Student: The target is large ribosomal subunit protein bL21 from Thermosipho africanus.

Target sequence: MYAIVESGGKQFRVEPGKVFFTERVVGKGEGEEVKLDKVLMVKTDDGKVLVGKPYLENVEIKGTIVEHGRARKVIVGKFRPRKNYRRIKGHRQWYTAIKVEEIQVK

Starting minibinder sequence: HHYFYNYITRLIPFKVEGKKYVLVVEFEDRLPGVEEKLRRFKRELEGKKLSELKEVFRKIEEEGFKVLDFFELEQ

A model of the two together, with the target as the first chain:
Amino acid sequence: MYAIVESGGKQFRVEPGKVFFTERVVGKGEGEEVKLDKVLMVKTDDGKVLVGKPYLENVEIKGTIVEHGRARKVIVGKFRPRKNYRRIKGHRQWYTAIKVEEIQVK
Amino acid sequence: HHYFYNYITRLIPFKVEGKKYVLVVEFEDRLPGVEEKLRRFKRELEGKKLSELKEVFRKIEEEGFKVLDFFELEQ
């Protein structure tokens, strides 16, 4: 069983019992429960697929915030990012790690 | 050294032989040109027979995507 969720304008694959990394989640600290409410898709264990337009309304996903952090800056000697890597120009990026506790289809 | 980066999942809906499908792909957030590539992948998938889709999946993986799942949408 897995779901695709939208968080921070990006989409992530989530599975019960696994941790995923997303854009910074504001207003909640480490150890707090978070509800993922922008669910694009769920594939159930019996192989059924539910696809939202754009979101599924009858799916509840609970997670626990594991940590908030910042990505380490890339440090290279004479290496420099290719021009088409503008998104990773050495800026530190905030992230939130969330452990997915359950995916419930109602 | 390195930096932390996210893996992103996208859905590619496409139609082959009158049926609707979804390809689920995953890639690193830093991958350039993703939207153009996803649009091209959709066209390439729709230009094939069902038996030929695996050759398109292989090409998709060669461009920095991981094919996670493939399924038909029920009507």

All structures and binding effects here are computed, and only experiments could confirm them. What does the binder mutation Thr9Ile do in the first round?

Tutor: It underperforms in silico. Position 9, in the binder's first strand, trades a hydroxyl for more hydrocarbon. Neither version has a reliable placement on the target, so contacts cannot explain the loss. The starting design remains the template, the best design so far and the one that receives the next mutation.

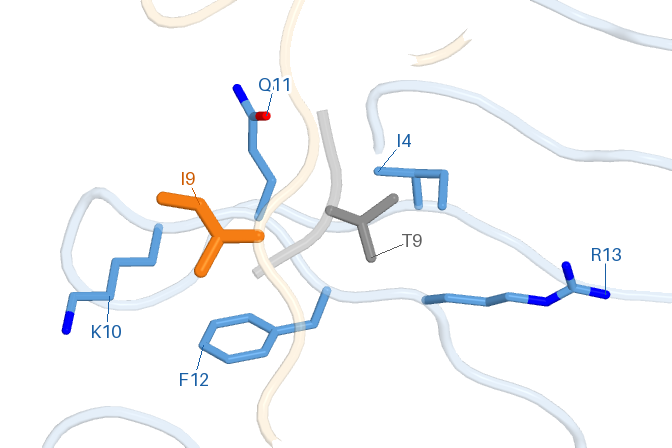
Thr9Ile, with the old side chain in gray, the new one in orange, and target Ile4, Lys10, Gln11, Phe12 and Arg13 in blue. Only one of the repeated predictions is pictured each time, with dashes for its possible hydrogen bonds; only those that persist from model to model count as bonds in the text.

Student: What about Arg30Asn, in a binder loop?

Tutor: Predicted binding is essentially unchanged. A long, positive side chain becomes short and neutral, but the binder's position stays uncertain. The template keeps Arg30.

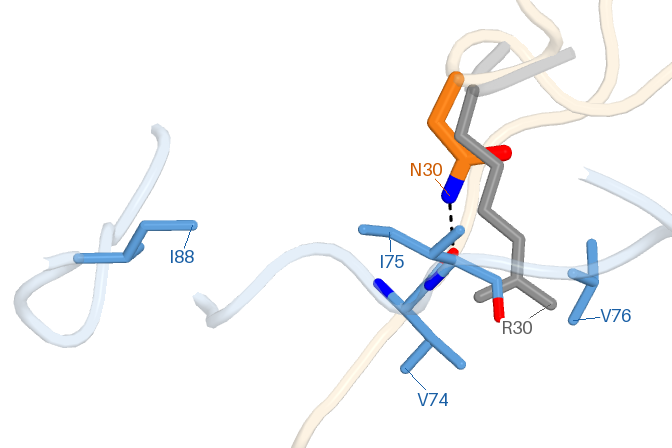
Arg30Asn, shown with target Val74, Ile75, Val76 and Ile88.

Student: And Val24Ile, in the second strand?

Tutor: That variant is predicted to bind worse. Isoleucine adds just one carbon to a branched, hydrophobic side chain, and without a trustworthy model of either complex, the cause is unclear.

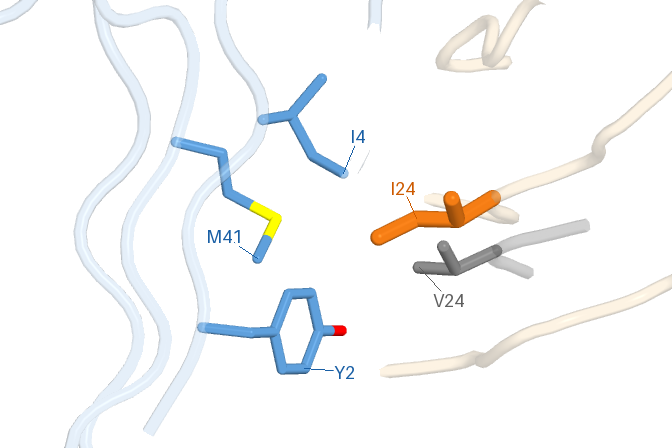
Val24Ile, with target Tyr2, Ile4 and Met41.

Student: How does Asp69Ser fare in the third strand?

Tutor: Predicted binding is reduced. Serine keeps the site polar but removes its negative charge. That charge may matter, although the docking is too uncertain in this round to identify a partner for it.

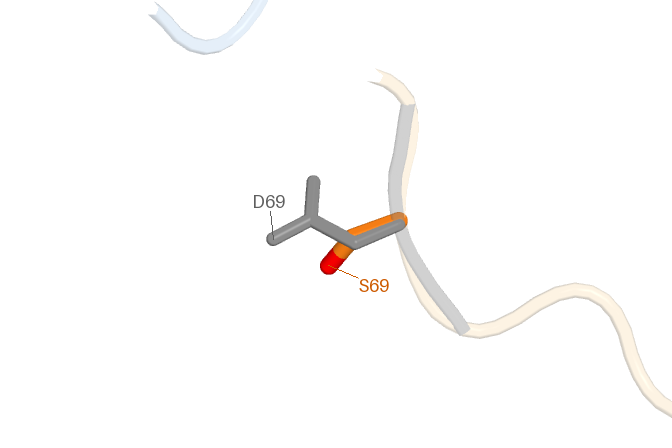
Asp69Ser, with the earlier binder overlaid on the variant's pose and no target residue near enough to draw.

Student: What happens with Leu11Tyr?

Tutor: It gives a poorer predicted binder. A larger ring with a polar tip may suit this first-strand site less well than leucine does, but there are no dependable contacts to check that against.

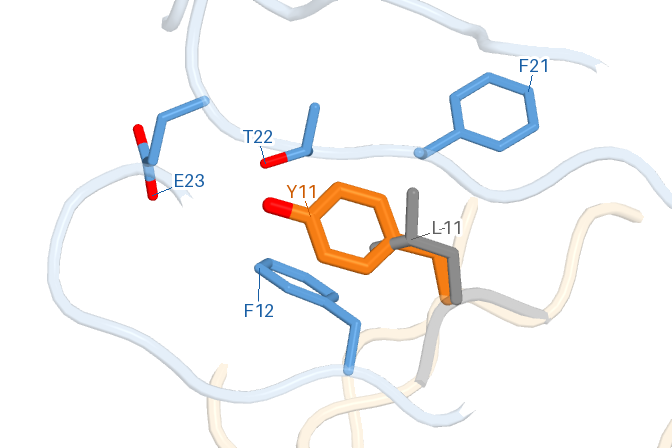
Leu11Tyr, with the earlier binder overlaid on the variant's pose, alongside target Phe12, Phe21, Thr22 and Glu23.

Student: And Ile8Trp, in the same strand?

Tutor: This also underperforms in silico. Tryptophan's double ring needs much more room than isoleucine. Crowding is only a guess, since neither complex is modelled with confidence.

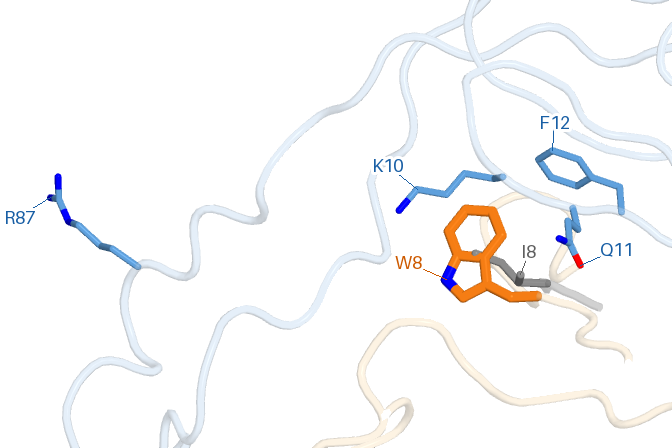
Ile8Trp, with target Lys10, Gln11, Phe12 and Arg87.

Student: What does Tyr3Gln do?

Tutor: It performs about the same in silico. An aromatic ring in the binder's N-terminal loop gives way to a polar amide, and how the chains meet remains unresolved. The starting design is still the template.

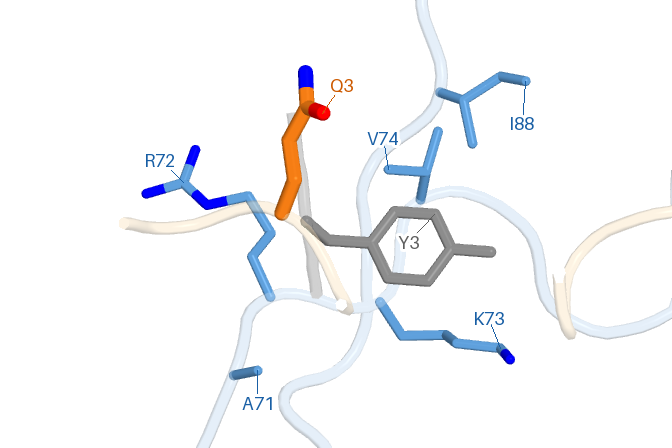
Tyr3Gln, with target Ala71, Arg72, Lys73, Val74 and Ile88.

Student: How about Glu74Pro, at the other end of the binder?

Tutor: Predicted binding is improved, and this variant becomes the template. The binder now takes up a well-defined position, yet Pro74, in the C-terminal loop, makes no consistent contact with the target. The benefit is presumably indirect. Proline restricts the backbone and the mutation removes a negative charge, but the contacts do not show whether either is responsible.

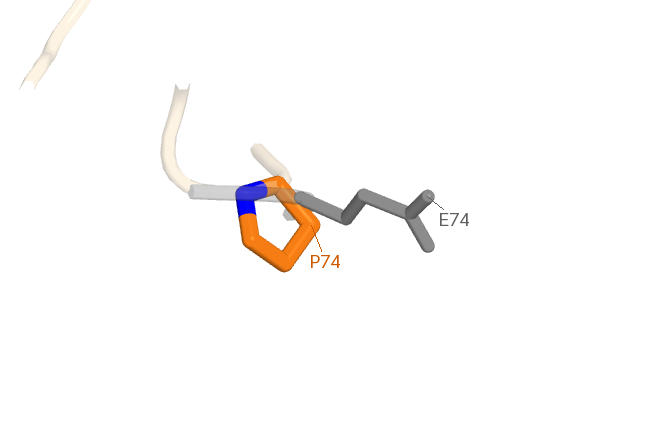
Glu74Pro, with no target residue near enough to draw.

Student: With Pro74 in place, what does Arg10Lys do?

Tutor: It is predicted to destabilize the complex. The binder's Arg10, in the first strand, hydrogen-bonds to target Gln11, whereas the lysine variant has no reliable placement. Both residues are positive, so arginine's reach or its broader hydrogen-bonding group may be what counts.

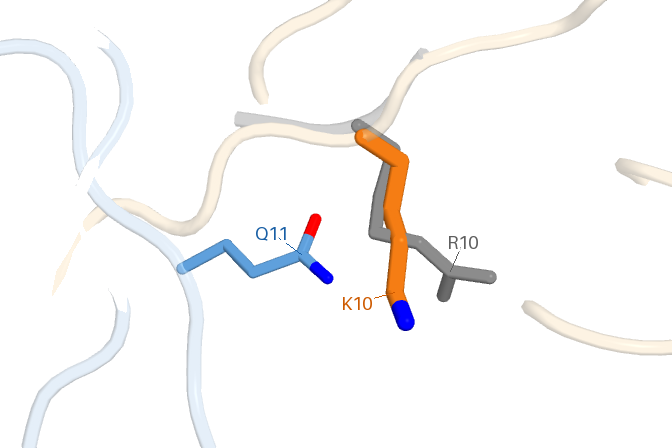
Arg10Lys, with target Gln11.

Student: And Arg10Phe at that same position?

Tutor: That is a far poorer predicted binder. Phenylalanine has no charge and its side chain cannot make the hydrogen bond to target Gln11, and the docking again becomes uncertain. The larger loss suggests that a hydrophobic ring is an even worse substitute than lysine.

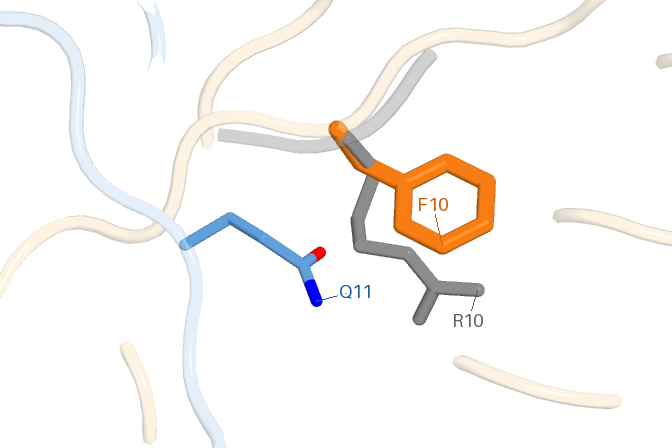
Arg10Phe, overlaid on the template's pose, with target Gln11.

Student: What comes of Glu26Asp, in the second strand?

Tutor: Predicted binding is reduced. The binder's Glu26 only grazes target Arg13, yet shortening it by one carbon leaves the complex poorly defined. Reach toward that positive residue might matter, but so faint a contact is thin evidence.

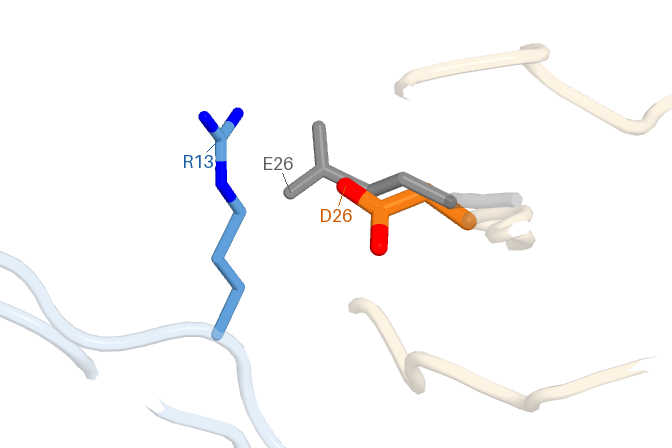
Glu26Asp, with target Arg13.

Student: How does Phe71Leu fare in the third strand?

Tutor: It outperforms the template in silico by a wide margin. The binder's Phe71 rests against target Met41 and Val49, and Leu71 keeps both while also meeting target Lys43. A smaller, branched side chain probably fits better among these strand residues, where the hydrocarbon stem of lysine can serve as hydrophobic surface.

Some contacts disappear elsewhere: binder Ile8 leaves target Phe12, binder Arg10 loses its hydrogen bond to target Gln11, and binder Asp69 stops packing against target Lys43. Even so, Leu71 joins Pro74 in the template.

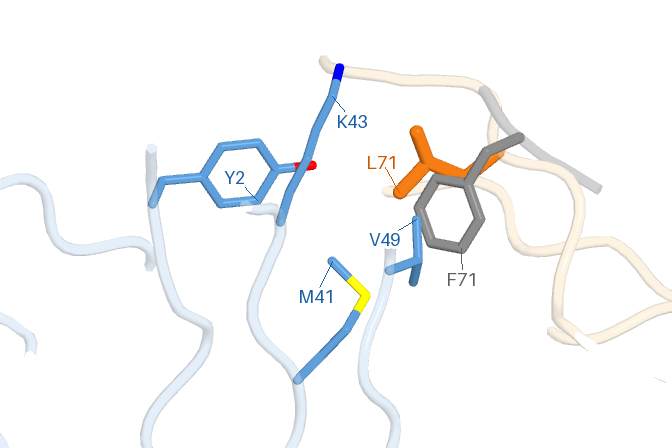
Phe71Leu, with target Tyr2, Met41, Lys43 and Val49.

Student: What about Asp29Glu, in a binder loop?

Tutor: It is predicted to bind worse. Asp29 nestles against target Lys10 and forms a salt bridge with it, while lying near the negative charge of target Glu23. Glutamate keeps both the bridge and the like-charged neighbor, and adds a hydrogen bond to target Gln93, but loses the packing. The shorter acid's close fit seems worth more than the extra bond.

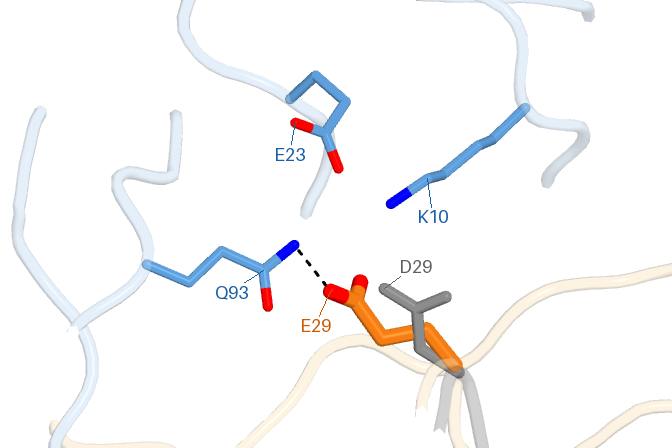
Asp29Glu, with target Lys10, Glu23 and Gln93.

Student: How does Arg10Lys behave now that the template carries Leu71?

Tutor: Once again it underperforms in silico. This time arginine and lysine both merely brush target Gln11, so the contacts do not explain the difference. The hydrogen bond seen earlier cannot be the whole reason arginine is preferred.

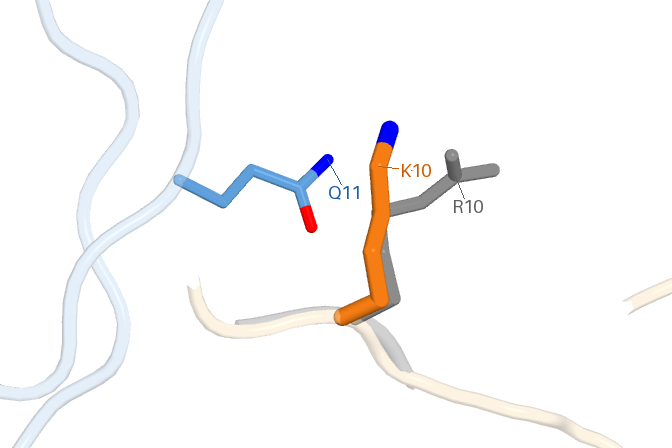
Arg10Lys in the Leu71 template, with target Gln11.

Student: And Leu71Tyr?

Tutor: Predicted binding is sharply reduced. Leucine sits against target Met41, Lys43 and Val49, while the tyrosine variant cannot be placed with confidence. Both phenylalanine and tyrosine fall far behind leucine here, which suggests that the patch accommodates aromatic rings poorly.

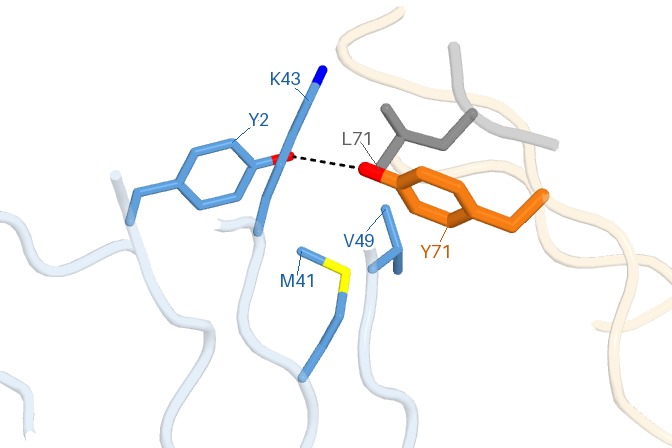
Leu71Tyr, with target Tyr2, Met41, Lys43 and Val49.

Student: Back in the first strand, what does Thr9Ala do?

Tutor: It leaves predicted binding about unchanged. Both residues make a backbone-to-backbone hydrogen bond with target Gln11 and touch target Phe12. Alanine loses threonine's hydrogen bond to the backbone of target Arg13 but gains contact with target Ile4.

Elsewhere, binder Ile8 meets target Phe12, binder Val24 meets target Met41, and binder Glu26 forms a salt bridge with target Arg13. The gains and the loss may cancel, and the backbone bond needs no hydroxyl. The template keeps Thr9.

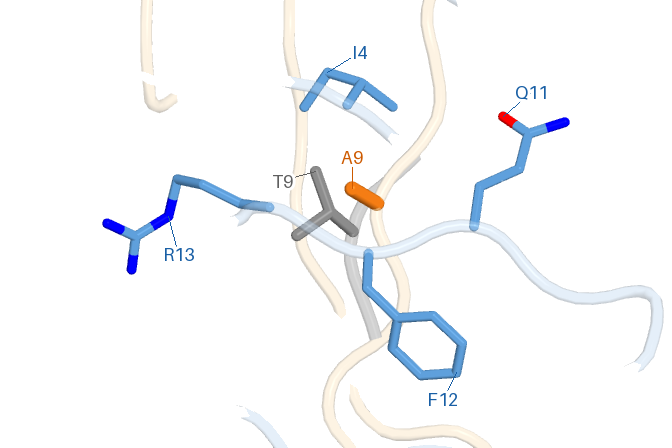
Thr9Ala, with target Ile4, Gln11, Phe12 and Arg13.

Student: What is the result of Asp69Phe?

Tutor: It is predicted to destabilize the complex severely. The binder's Asp69 hydrogen-bonds to target Tyr2 and forms a salt bridge with target Lys43. A phenyl ring can do neither, and the variant has no clear binding arrangement. Since serine also does worse on the starting design, the carboxylate itself is probably important.

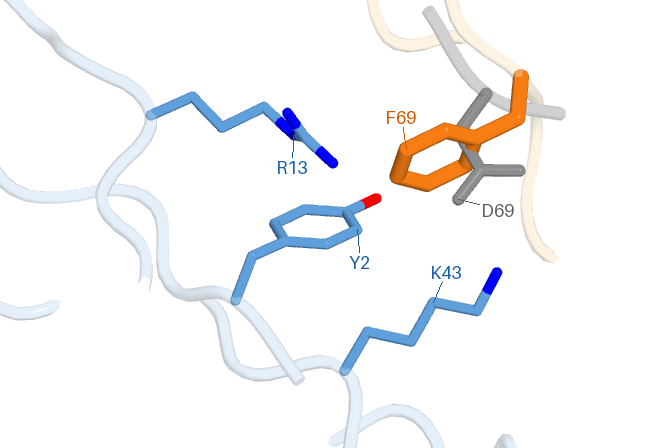
Asp69Phe, overlaid on the template's pose, with target Tyr2, Arg13 and Lys43.

Student: And Asn6Met, in the loop before the first strand?

Tutor: This is a better predicted binder, and it becomes the template. Asn6 only skims target Phe21 and Glu23, whereas Met6 lies against target Phe12, Thr22 and Glu23. Binder Ile8 also regains its contact with target Phe12. The longer, flexible, nonpolar side chain likely covers surface that the short amide cannot reach.

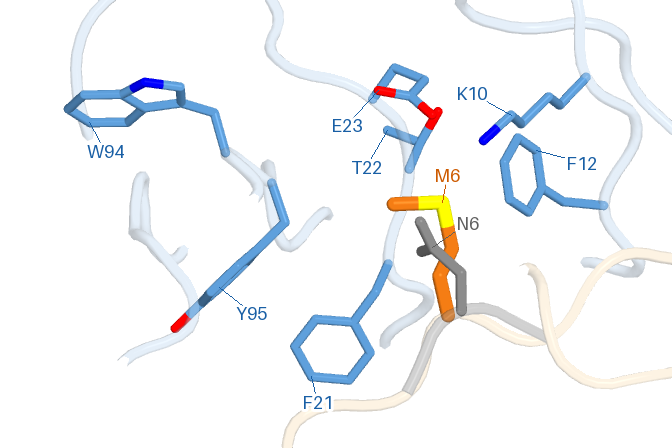
Asn6Met, with nearby target residues including Phe12, Phe21, Thr22 and Glu23.

Student: Which design comes out best overall?

Tutor: Asn6Met+Phe71Leu+Glu74Pro, which is predicted to bind far better than the starting design and has a confidently modelled interface.

Its sequence is: HHYFYMYITRLIPFKVEGKKYVLVVEFEDRLPGVEEKLRRFKRELEGKKLSELKEVFRKIEEEGFKVLDFLELPQ

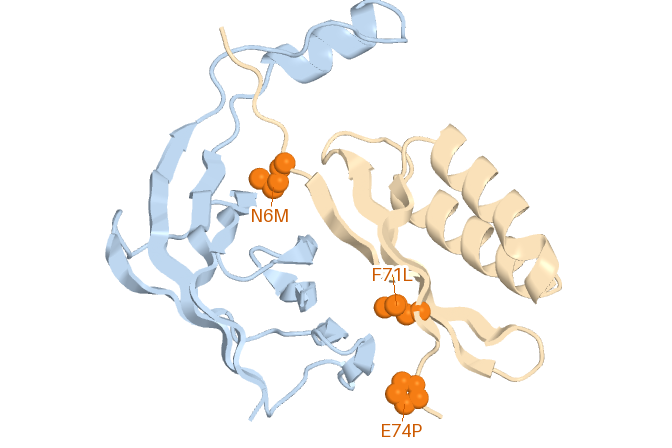
The whole complex, with the target in pale blue, the binder in pale orange, and the side chains of Asn6Met+Phe71Leu+Glu74Pro as orange spheres.

Student: So what does this target want from a binder?

Tutor: The predictions favor a first strand that pairs with the backbone of target Gln11 through a small residue at binder position 9. Threonine and alanine do about equally well, while isoleucine does worse. Aliphatic neighbors are preferred to the aromatic replacements tried, with binder Ile8 against target Lys10 and Phe12, and binder Leu11 against target Ile4 and Met41.

They also favor well-fitted nonpolar side chains beyond that strand: binder Leu71 for target Met41, Lys43 and Val49, and binder Met6 for target Phe12, Thr22 and Glu23. The binder's N-terminal loop extends the modelled interface, with His1 on target Lys73, Tyr3 on target Lys73, Val74 and Ile75, and Phe4 on target Phe21 and Tyr95, although no round shows that those rings are required.

Short acids suit the target's lysines, with binder Asp29 pairing with target Lys10, and binder Asp69 engaging target Lys43 as well as Tyr2. The binder's Arg10, Glu26 and Pro74 are favored too, for reasons the contacts leave open. The predictions argue against lengthening the acid at binder position 29, shortening the one at 26 or removing the one at 69, and most strongly against aromatic side chains at positions 10, 69 and 71.